The target is an MPN domain-containing protein from Cyanobacteriota.

Target sequence: MQVKSEHLEIIRAHAQECYPQECCGVLLGTIEEDERVLVEVVRTENGWNEEMAERLEEMGMRGKTKLERYTIAPQTLLTLQKDARSRHLQIVGFYHSHPDYPAVPSECDRLLAWQDYHYIIVSVIEGRATVINDWVLDRDRQFQPSPLENILNTDTHK

Starting nanobody, numbered sequentially along the chain: QWQLVESGGGLVQAGGSLRLSCTASGFTDIILLVGWYRQTAGNEREWVAFILLNGGTEYADSVKGRFTISRDNAKNTVYLQMNSLKPEDTAVYYCAALTQSRDGDRLRYNVYWGQGTPVTVSS

The two are predicted to dock like this:
């Protein structure tokens, strides 16, 4: 995915602000000749809470599925998809943070992931954002590393 | 009003197959996942499988490799394909849905259960 330094700084800042909790958000952009170009980082609230944990316990699923980390509310996703379409953008991916853990997907991340999206993971060690990695699901729903191409110089004239 | 309706249960011989259906209607909330459960008389309800909104699936070890959960969004229906059935699979099968809604600034979560469909596997 092609990104700008300002996008990465928004992600780092959000991850540090939420530490020691996981942050999450949505990546809006364009697809140009099989290349995803990030245009906007949308910070979102974490949809996981104690009520969700209670419902999962009621369903006998607590500890069986590892659904205890984060979620982006599906109604939030629908609203963002509609807004992005009206702006000639699309959702190209998502991001979340790993407090005190590597920027590598977990089984929970794989289970919750959508096909055909990029997943940016930022490691936050002792409150400081460190490694940022980009991941995509392959056809077997296994995460593979993807190049995160930082574009430093942007033309201020179209 | 919301409904979850299971169907496809019945009597089948060991080694046979059945396909259960769970059709959702009347929901205003977003359905985050649909799960299949089963219960025998005098026992607790047992989780069997689930499917997430994103298409992700998980299975209990006792059915892994024999059962397949799938979804048809056009029909608002989740299926459980049960192959290589054993007498131990005899139970009443229930579907359940976890939903999400927004109440002002707050996210709300609810669980809904169907009424069940009986499955009998004879030896």
């Amino acid at each position: 995915m092609q990104v700008k330094s300002e996008h990465l700084e928004i992600i780092r800042a959000h991850a540090q602000e939420c530490y020691p909790q996981e942050c999450c958000g949505v990546l809006l952009g364009t697809i140009e000749e099989d290349e995803r170009v990030l245009v906007e980082v949308v910070r979102t609230e974490n949809g996981w809470n104690e009520e969700m944990a209670e419902r999962l316990e009621e369903m006998g699923m607590r500890g069986k599925t590892k659904l205890e980390r984060y979620t982006i509310a599906p109604q939030t996703l629908l609203t963002l998809q509609k807004d992005a379409r009206s702006r000639h953008l699309q959702i190209v991916g998502f991001y979340h943070s790993h407090p005190d853990y590597p920027a590598v997907p977990s089984e929970c991340d794989r289970l919750l992931a959508w096909q055909d999206y990029h997943y940016i993971i930022v490691s936050v060690i002792e409150g400081r954002a460190t490694v940022i990695n980009d991941w995509v699901l392959d056809r077997d729903r296994q995460f593979q590393p993807s190049p995160l191409e930082n574009i430093l110089n942007t033309d201020t004239h179209k | 009003q919301w409904q979850l309706v299971e169907s496809g249960g019945g009597l089948v011989q060991a080694g046979g197959s059945l396909r259960l259906s769970c059709t959702a209607s009347g929901f205003t909330d977003i359905i985050l996942l649909v799960g299949w459960y089963r219960q025998t008389a005098g026992n607790e309800r047992e989780w069997v499988a689930f499917i997430l909104l994103n298409g992700g699936t998980e299975y209990a070890d006792s059915v892994k490799g024999r059962f397949t959960i799938s979804r048809d969004n056009a029909k608002n229906t989740v299926y459980l394909q049960m192959n290589s059935l054993k007498p131990e699979d005899t139970a009443v099968y229930y579907c359940a849905a976890l939903t999400q809604s927004r109440d002002g600034d707050r996210l709300r979560y609810n669980v809904y259960w169907g009424q069940g469909t009986p499955v009998t596997v004879s030896s």

All structures and binding effects described here are computed, not measured.

## Step 1: L98R+S101L

Binder L98 rests against target R55 and M59, while binder S101 only grazes target Q75. What does L98R+S101L do?

Prediction: The variant is predicted to bind far worse than the starting design, which remains the current lead. No reliable binding pose emerges. An arginine at 98 may be repelled by target R55 and suit M59 poorly, but the two swaps cannot be separated.

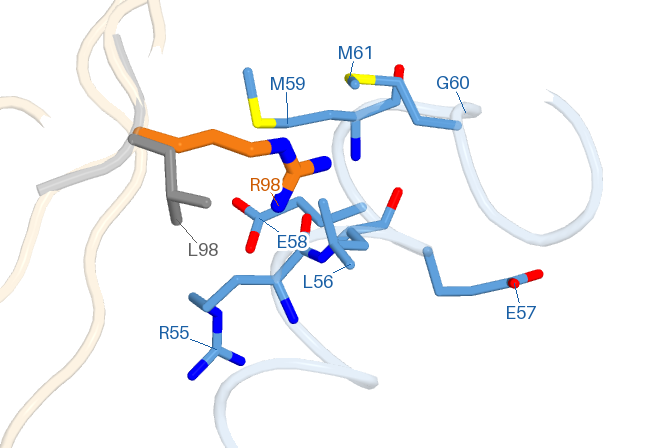
L98R, laid onto the earlier design's pose near target R55 and M59, with the old side chain gray, the new one orange and target residues blue. Each close-up shows one of several predicted models, with close polar atoms joined by dashes; only those that persist from model to model count as bonds in the text.

## Step 2: I30V+L107Y

Binder I30 touches target P74 and Q75, and binder L107 lies against target G47 and A73. How does I30V+L107Y fare?

Prediction: Predicted binding is about the same, and neither swap is kept. V30 holds only target P74. Y107 retains the leucine's contacts and hydrogen-bonds to target T76 and, through its backbone, N49. Gains and losses may offset each other.

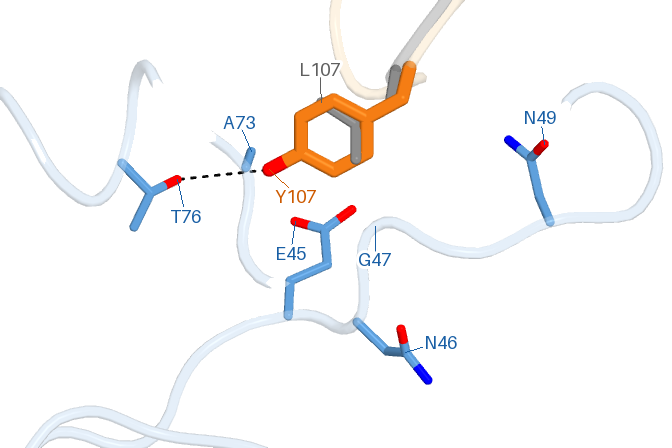
L107Y beside target G47, N49, A73 and T76.

## Step 3: F50D+S101Y

In CDR2, binder F50 sits against target M61, T65 and L111, whereas binder S101 hardly reaches target Q75. What follows from F50D+S101Y?

Prediction: The pair comes out behind in the prediction and is dropped. The binder cannot be placed with confidence. A charged aspartate probably suits this largely nonpolar patch less than a phenyl ring does, though Y101 may contribute.

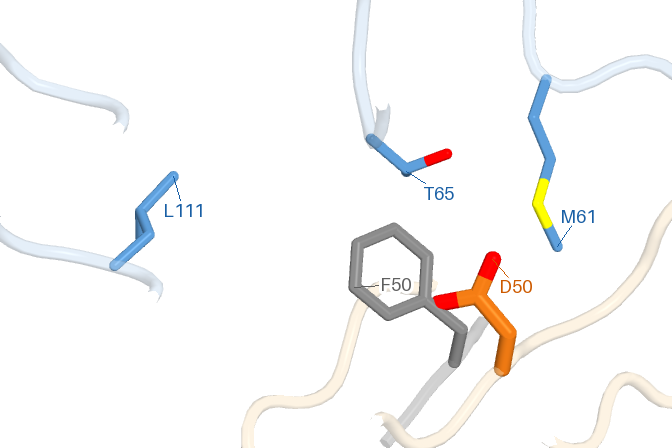
F50D with target M61, T65 and L111.

## Step 4: L33Q

Binder L33, in CDR1, contacts target M61. What happens when L33Q makes it polar?

Prediction: The variant is about level by the score, so the current lead stays. Q33 only brushes target L56, M59 and M61. Elsewhere, binder R106 loses its salt bridge to target E51, while the backbone of binder L107 gains a hydrogen bond to target N49. Close packing at 33 appears dispensable here.

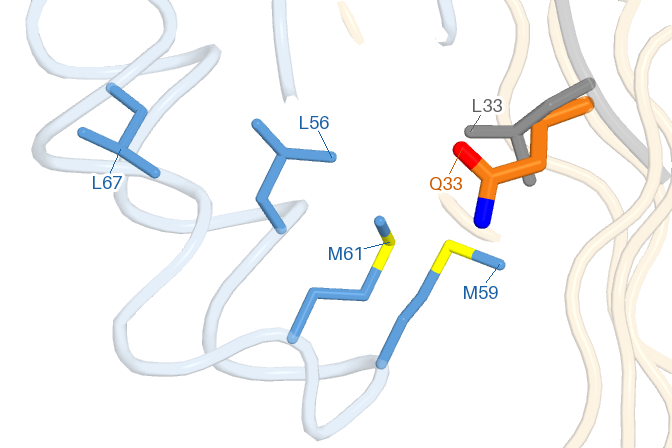
L33Q near target L56, M59 and M61.

## Step 5: L53W+N110E

Binder L53 lies against target P74 and W114, and binder N110 skims target R55. Does L53W+N110E make a difference?

Prediction: Predicted binding is essentially unchanged, and the swaps are left behind. W53 keeps the leucine's partners and adds target L77, but binder L52 and N54 lose contacts with target L111. E110 sits near the like charge of target E51. Extra packing may be balancing these costs.

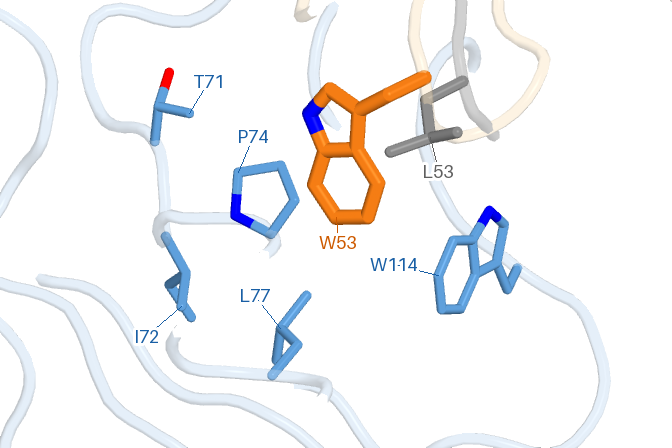
L53W among target P74, L77 and W114.

## Step 6: R102L+N110R

In CDR3, binder R102 forms a salt bridge with target E45 and a hydrogen bond to T76, while binder N110 lightly touches target R55. What does R102L+N110R bring?

Prediction: This design is predicted to bind far better and becomes the current lead. L102 settles against target Q75, and R110 still only skims target R55. Binder W47 gains contact with target M61 and T65, and binder F50 with target L67. The benefit may come from a subtle reseating of the binder, but neither swap can be credited alone.

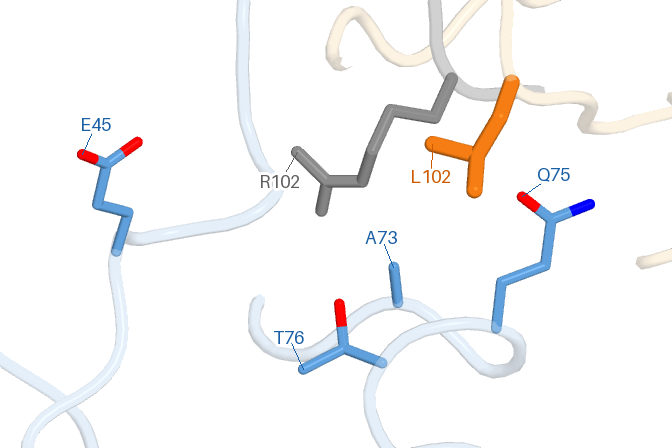
R102L with target E45, Q75 and T76.

## Step 7: L53R+L98Y

Binder L53 meets target P74 and W114, and binder L98 meets target R55 and M59. How does replacing both leucines, in L53R+L98Y, turn out?

Prediction: Predicted binding is far weaker, so both leucines stay. There is no trustworthy pose to inspect. Arginine may be too polar for the patch at 53, tyrosine may crowd the target helix facing 98, or both.

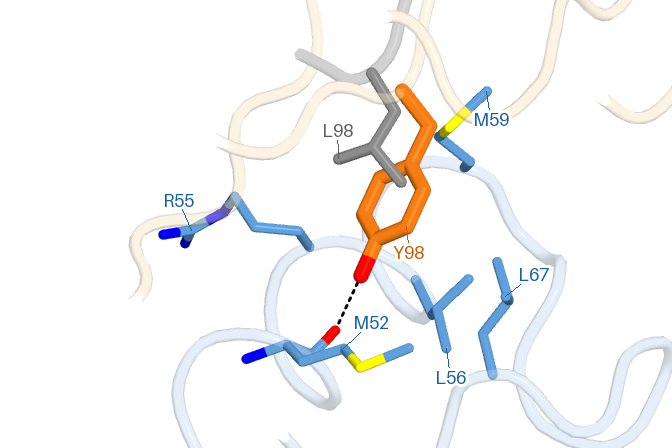
L98Y near target M52, R55, L56 and M59.

## Step 8: N54S

Binder N54 hydrogen-bonds to the target backbone at L111, L112 and A113 and leans on W114. What is the effect of N54S?

Prediction: The variant comes out ahead in the prediction and takes over as the current lead. S54 keeps the bond to target L111 and the contact with W114, and its backbone now bonds to target R141. Binder L52 also reaches target L112. A smaller polar side chain plausibly lets CDR2 fit more comfortably.

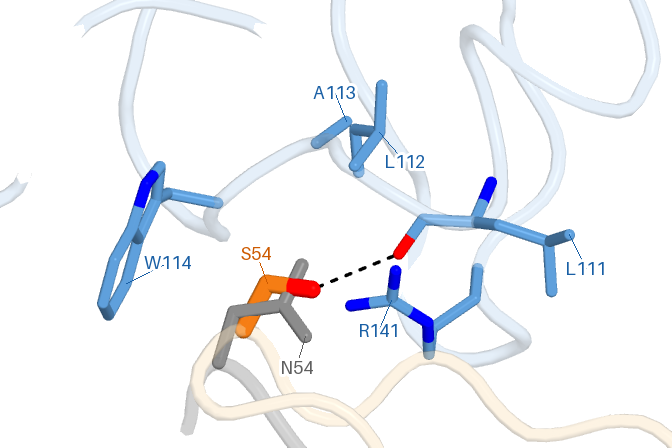
N54S beside target L111, W114 and R141.

## Step 9: L53T+E58D

Binder L53 touches target P74 and W114. Binder E58 lies along target T65 and K66, hydrogen-bonding to the K66 backbone. What comes of shortening both with L53T+E58D?

Prediction: The result is far inferior by the score and is discarded. T53 keeps target W114 but loses P74, and D58 makes only glancing contact with target T65 and L111. Aspartate preserves the charge, so lost reach at one or both positions is a likely cause.

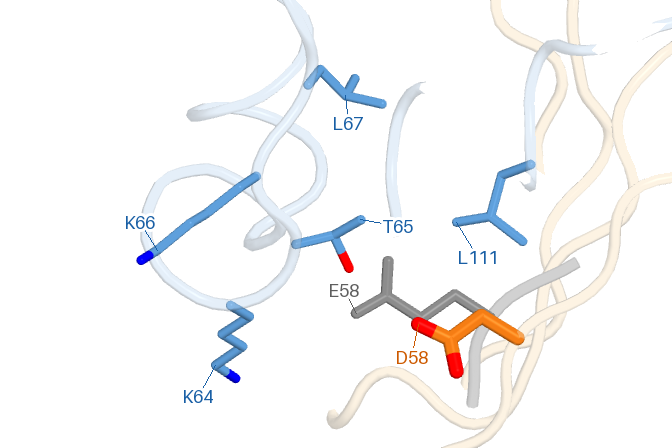
E58D with target T65, K66 and L111.

## Step 10: L107T

Binder L107 covers target G47 and A73. How does L107T compare?

Prediction: It is predicted to bind worse, and leucine is retained. T107 gives up those contacts and merely grazes target E51. Threonine seems too short to span this surface, which the larger tyrosine of step 2 still covers.

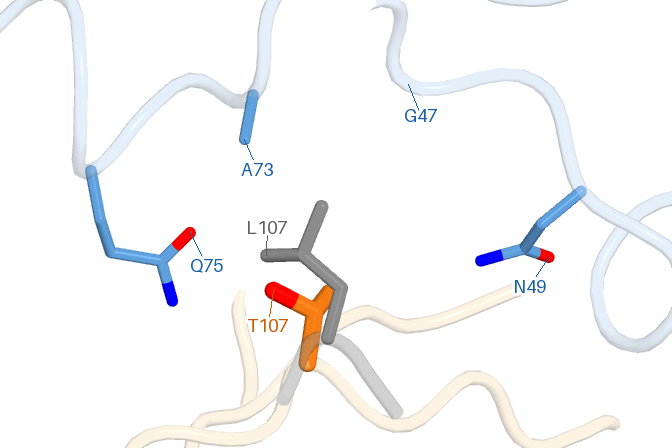
L107T near target G47, N49 and A73.

## Step 11: S54V

Binder S54 hydrogen-bonds to the backbone of target L111, touches W114 and bonds through its own backbone to target R141. What does S54V change?

Prediction: The variant falls far behind in the prediction, so serine stays. No dependable pose is found. Unlike serine and asparagine, valine has no side-chain hydrogen-bond donor, and its branching may also crowd the target backbone.

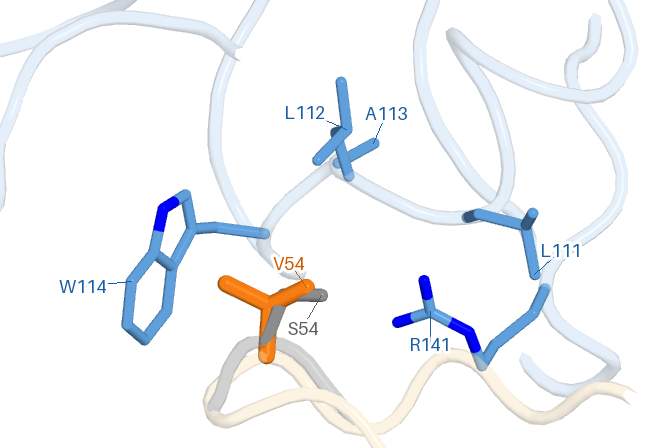
S54V, laid onto the earlier design's pose, with target L111, W114 and R141.

## Step 12: I30Y+L32F

In CDR1, binder I30 contacts target P74 and Q75, and binder L32 contacts target Y70 and P74. What happens when I30Y+L32F makes both aromatic?

Prediction: Predicted binding is much weaker, and the current lead stands. Y30 keeps the old contacts and adds target L78, but F32 leaves its partners for target M52, T71 and L112. Binder Y109 loses its backbone hydrogen bond to target E51. The rings may be too bulky to preserve the fit, despite their new contacts.

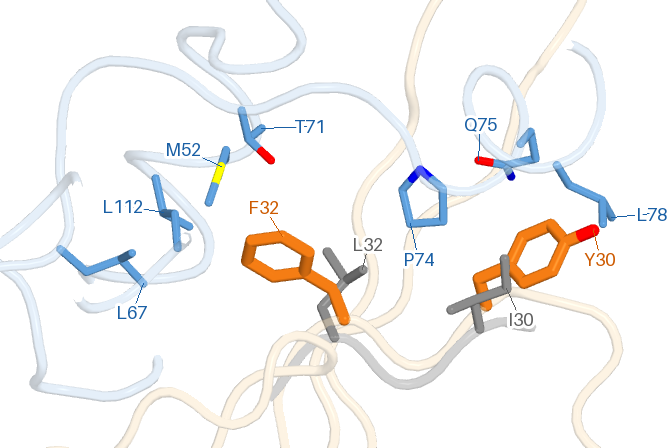
I30Y+L32F among target M52, T71, P74, Q75, L78 and L112.

## Step 13: L53V+G56Q

Binder L53 rests on target P74 and W114, while binder G56 scarcely meets target L111 and R141. Where does L53V+G56Q leave the design?

Prediction: It is predicted to bind far worse and is set aside. The binder shifts: V53 moves to target Y70, L111 and L112, binder I30 leaves target P74 and Q75, and Q56 finds no stable partner. A shorter side chain at 53, or the loss of glycine's backbone freedom, may unsettle CDR2.

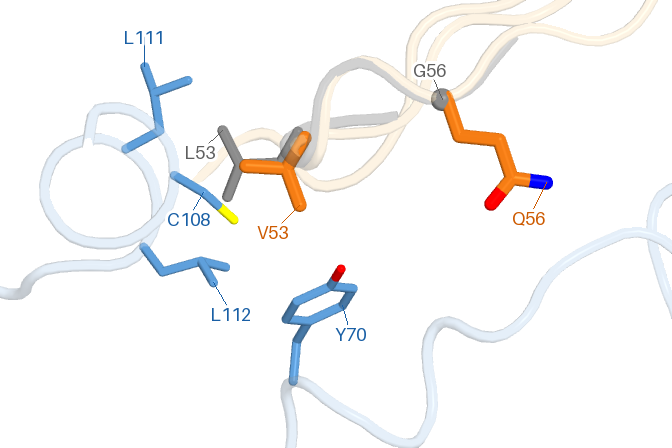
L53V+G56Q, with the old binder laid onto the new pose, near target Y70, L111 and L112.

## Step 14: I30Q+L33M

Binder I30 sits on target P74 and Q75, and binder L33 on target M61. What is the result of I30Q+L33M?

Prediction: By the score this pair is far inferior, and it is not kept. M33 adds target M59, but Q30 retains only target P74. Binder L32 loses target Y70, and binder L53 loses target P74. A polar residue at 30 may loosen this nonpolar cluster, although M33 could share the blame.

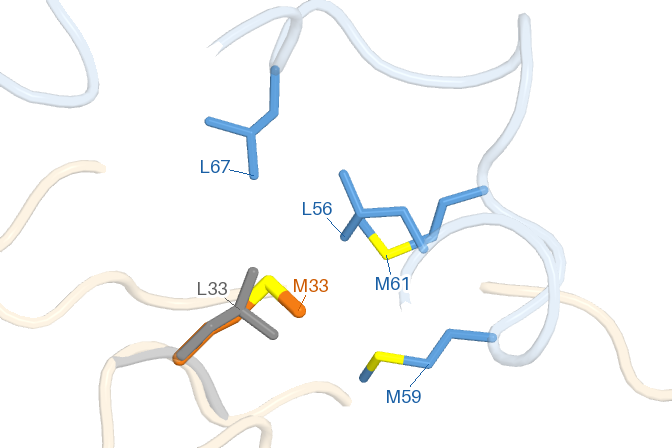
L33M beside target L56, M59 and M61.

## Step 15: R108H+R110W

Binder R108 lies against target E51 and forms a salt bridge with it, while binder R110 just brushes target R55. How does R108H+R110W perform?

Prediction: It comes out far behind in the prediction, so both arginines remain. H108 loses the salt bridge, and W110 gains no firm hold on target R55. Binder I30, L32 and W47 also lose contacts. Removing positive charge near target E51 is a plausible cause, as is the bulk of tryptophan.

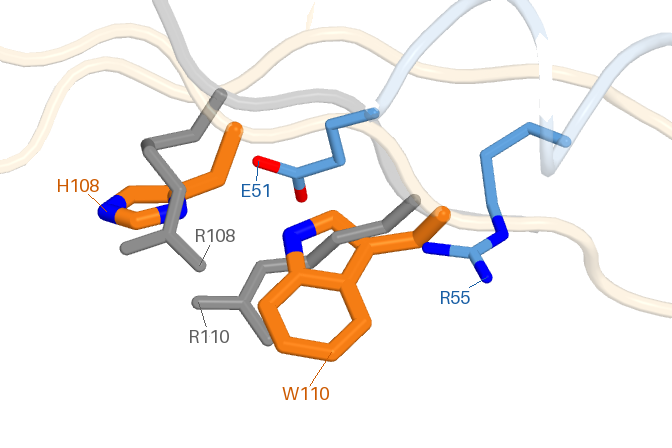
R108H+R110W with target E51 and R55.

## Step 16: L33I+L102R

Binder L33 touches target M61, and binder L102 touches target Q75. What about L33I+L102R, which restores the original arginine?

Prediction: The variant is predicted to bind about as well, and the current lead is unchanged. I33 still meets target M61, while R102 only skims target Q75 and T76, without its former salt bridge. Unless I33 masks a loss, this suggests that the gain in step 6 owes more to N110R.

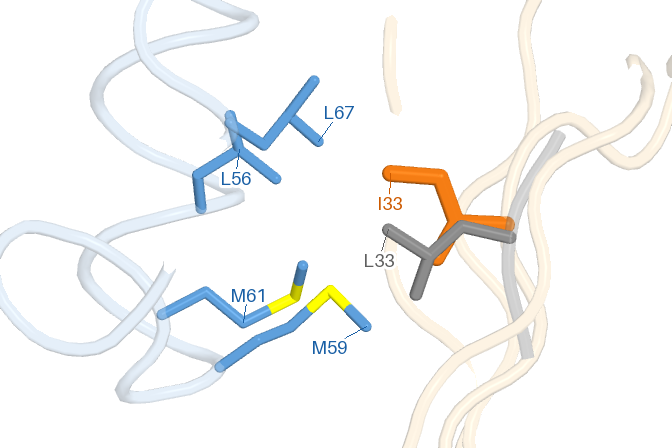
L33I near target M59, M61 and L67.

## Step 17: R110K

Binder R110 has only marginal contact with target R55. Does R110K matter?

Prediction: The two designs come out about even in the prediction, and arginine is kept. K110 makes the same faint contact. Positive charge may count for more than exact shape here, but the direct contacts do not explain why.

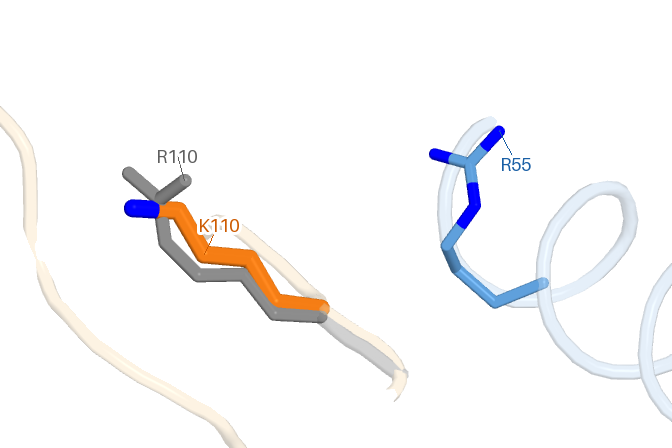
R110K beside target R55.

## What the predictions favor

The best design overall carries N54S+R102L+N110R. It is predicted to bind far better than the starting nanobody, and its interface is modelled with confidence.

Final sequence: QWQLVESGGGLVQAGGSLRLSCTASGFTDIILLVGWYRQTAGNEREWVAFILLSGGTEYADSVKGRFTISRDNAKNTVYLQMNSLKPEDTAVYYCAALTQSLDGDRLRYRVYWGQGTPVTVSS

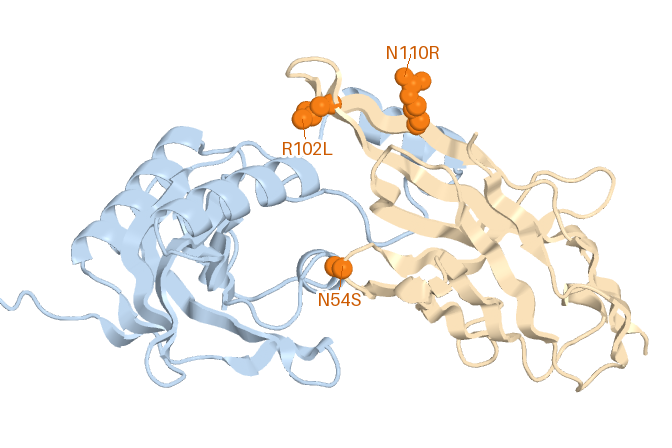
The final complex, with the target pale blue, the binder pale orange and the side chains that differ from the start as orange spheres.

The predictions favor nonpolar side chains of suitable size. Binder I30, L32 and L53 gather around target P74, binder L98 meets target R55 and M59, and binder L107 covers target G47 and A73. The binder's aromatic W47 and F50 rest on target M61 and T65. Binder Y37, L52, Q100, Y109 and V111 also form part of the interface, but are never varied.

Among polar binder positions, the favored pattern is a small hydrogen-bond donor at 54, a glutamate at 58 that reaches target K66, an arginine at 108 paired with target E51, and arginine or lysine at 110. Binder positions 33 and 102 appear more forgiving, and 53 and 107 can accommodate aromatic rings.

On their own, valine at 54 and threonine at 107 weaken predicted binding. With less certainty, because the swaps come in pairs, the predictions also argue against charge at binder positions 50, 53 and 98, shorter residues at 53 and 58, aromatic bulk at 30, 32 and 98, glutamine at 30, and removing the positive charges at 108 and 110 together.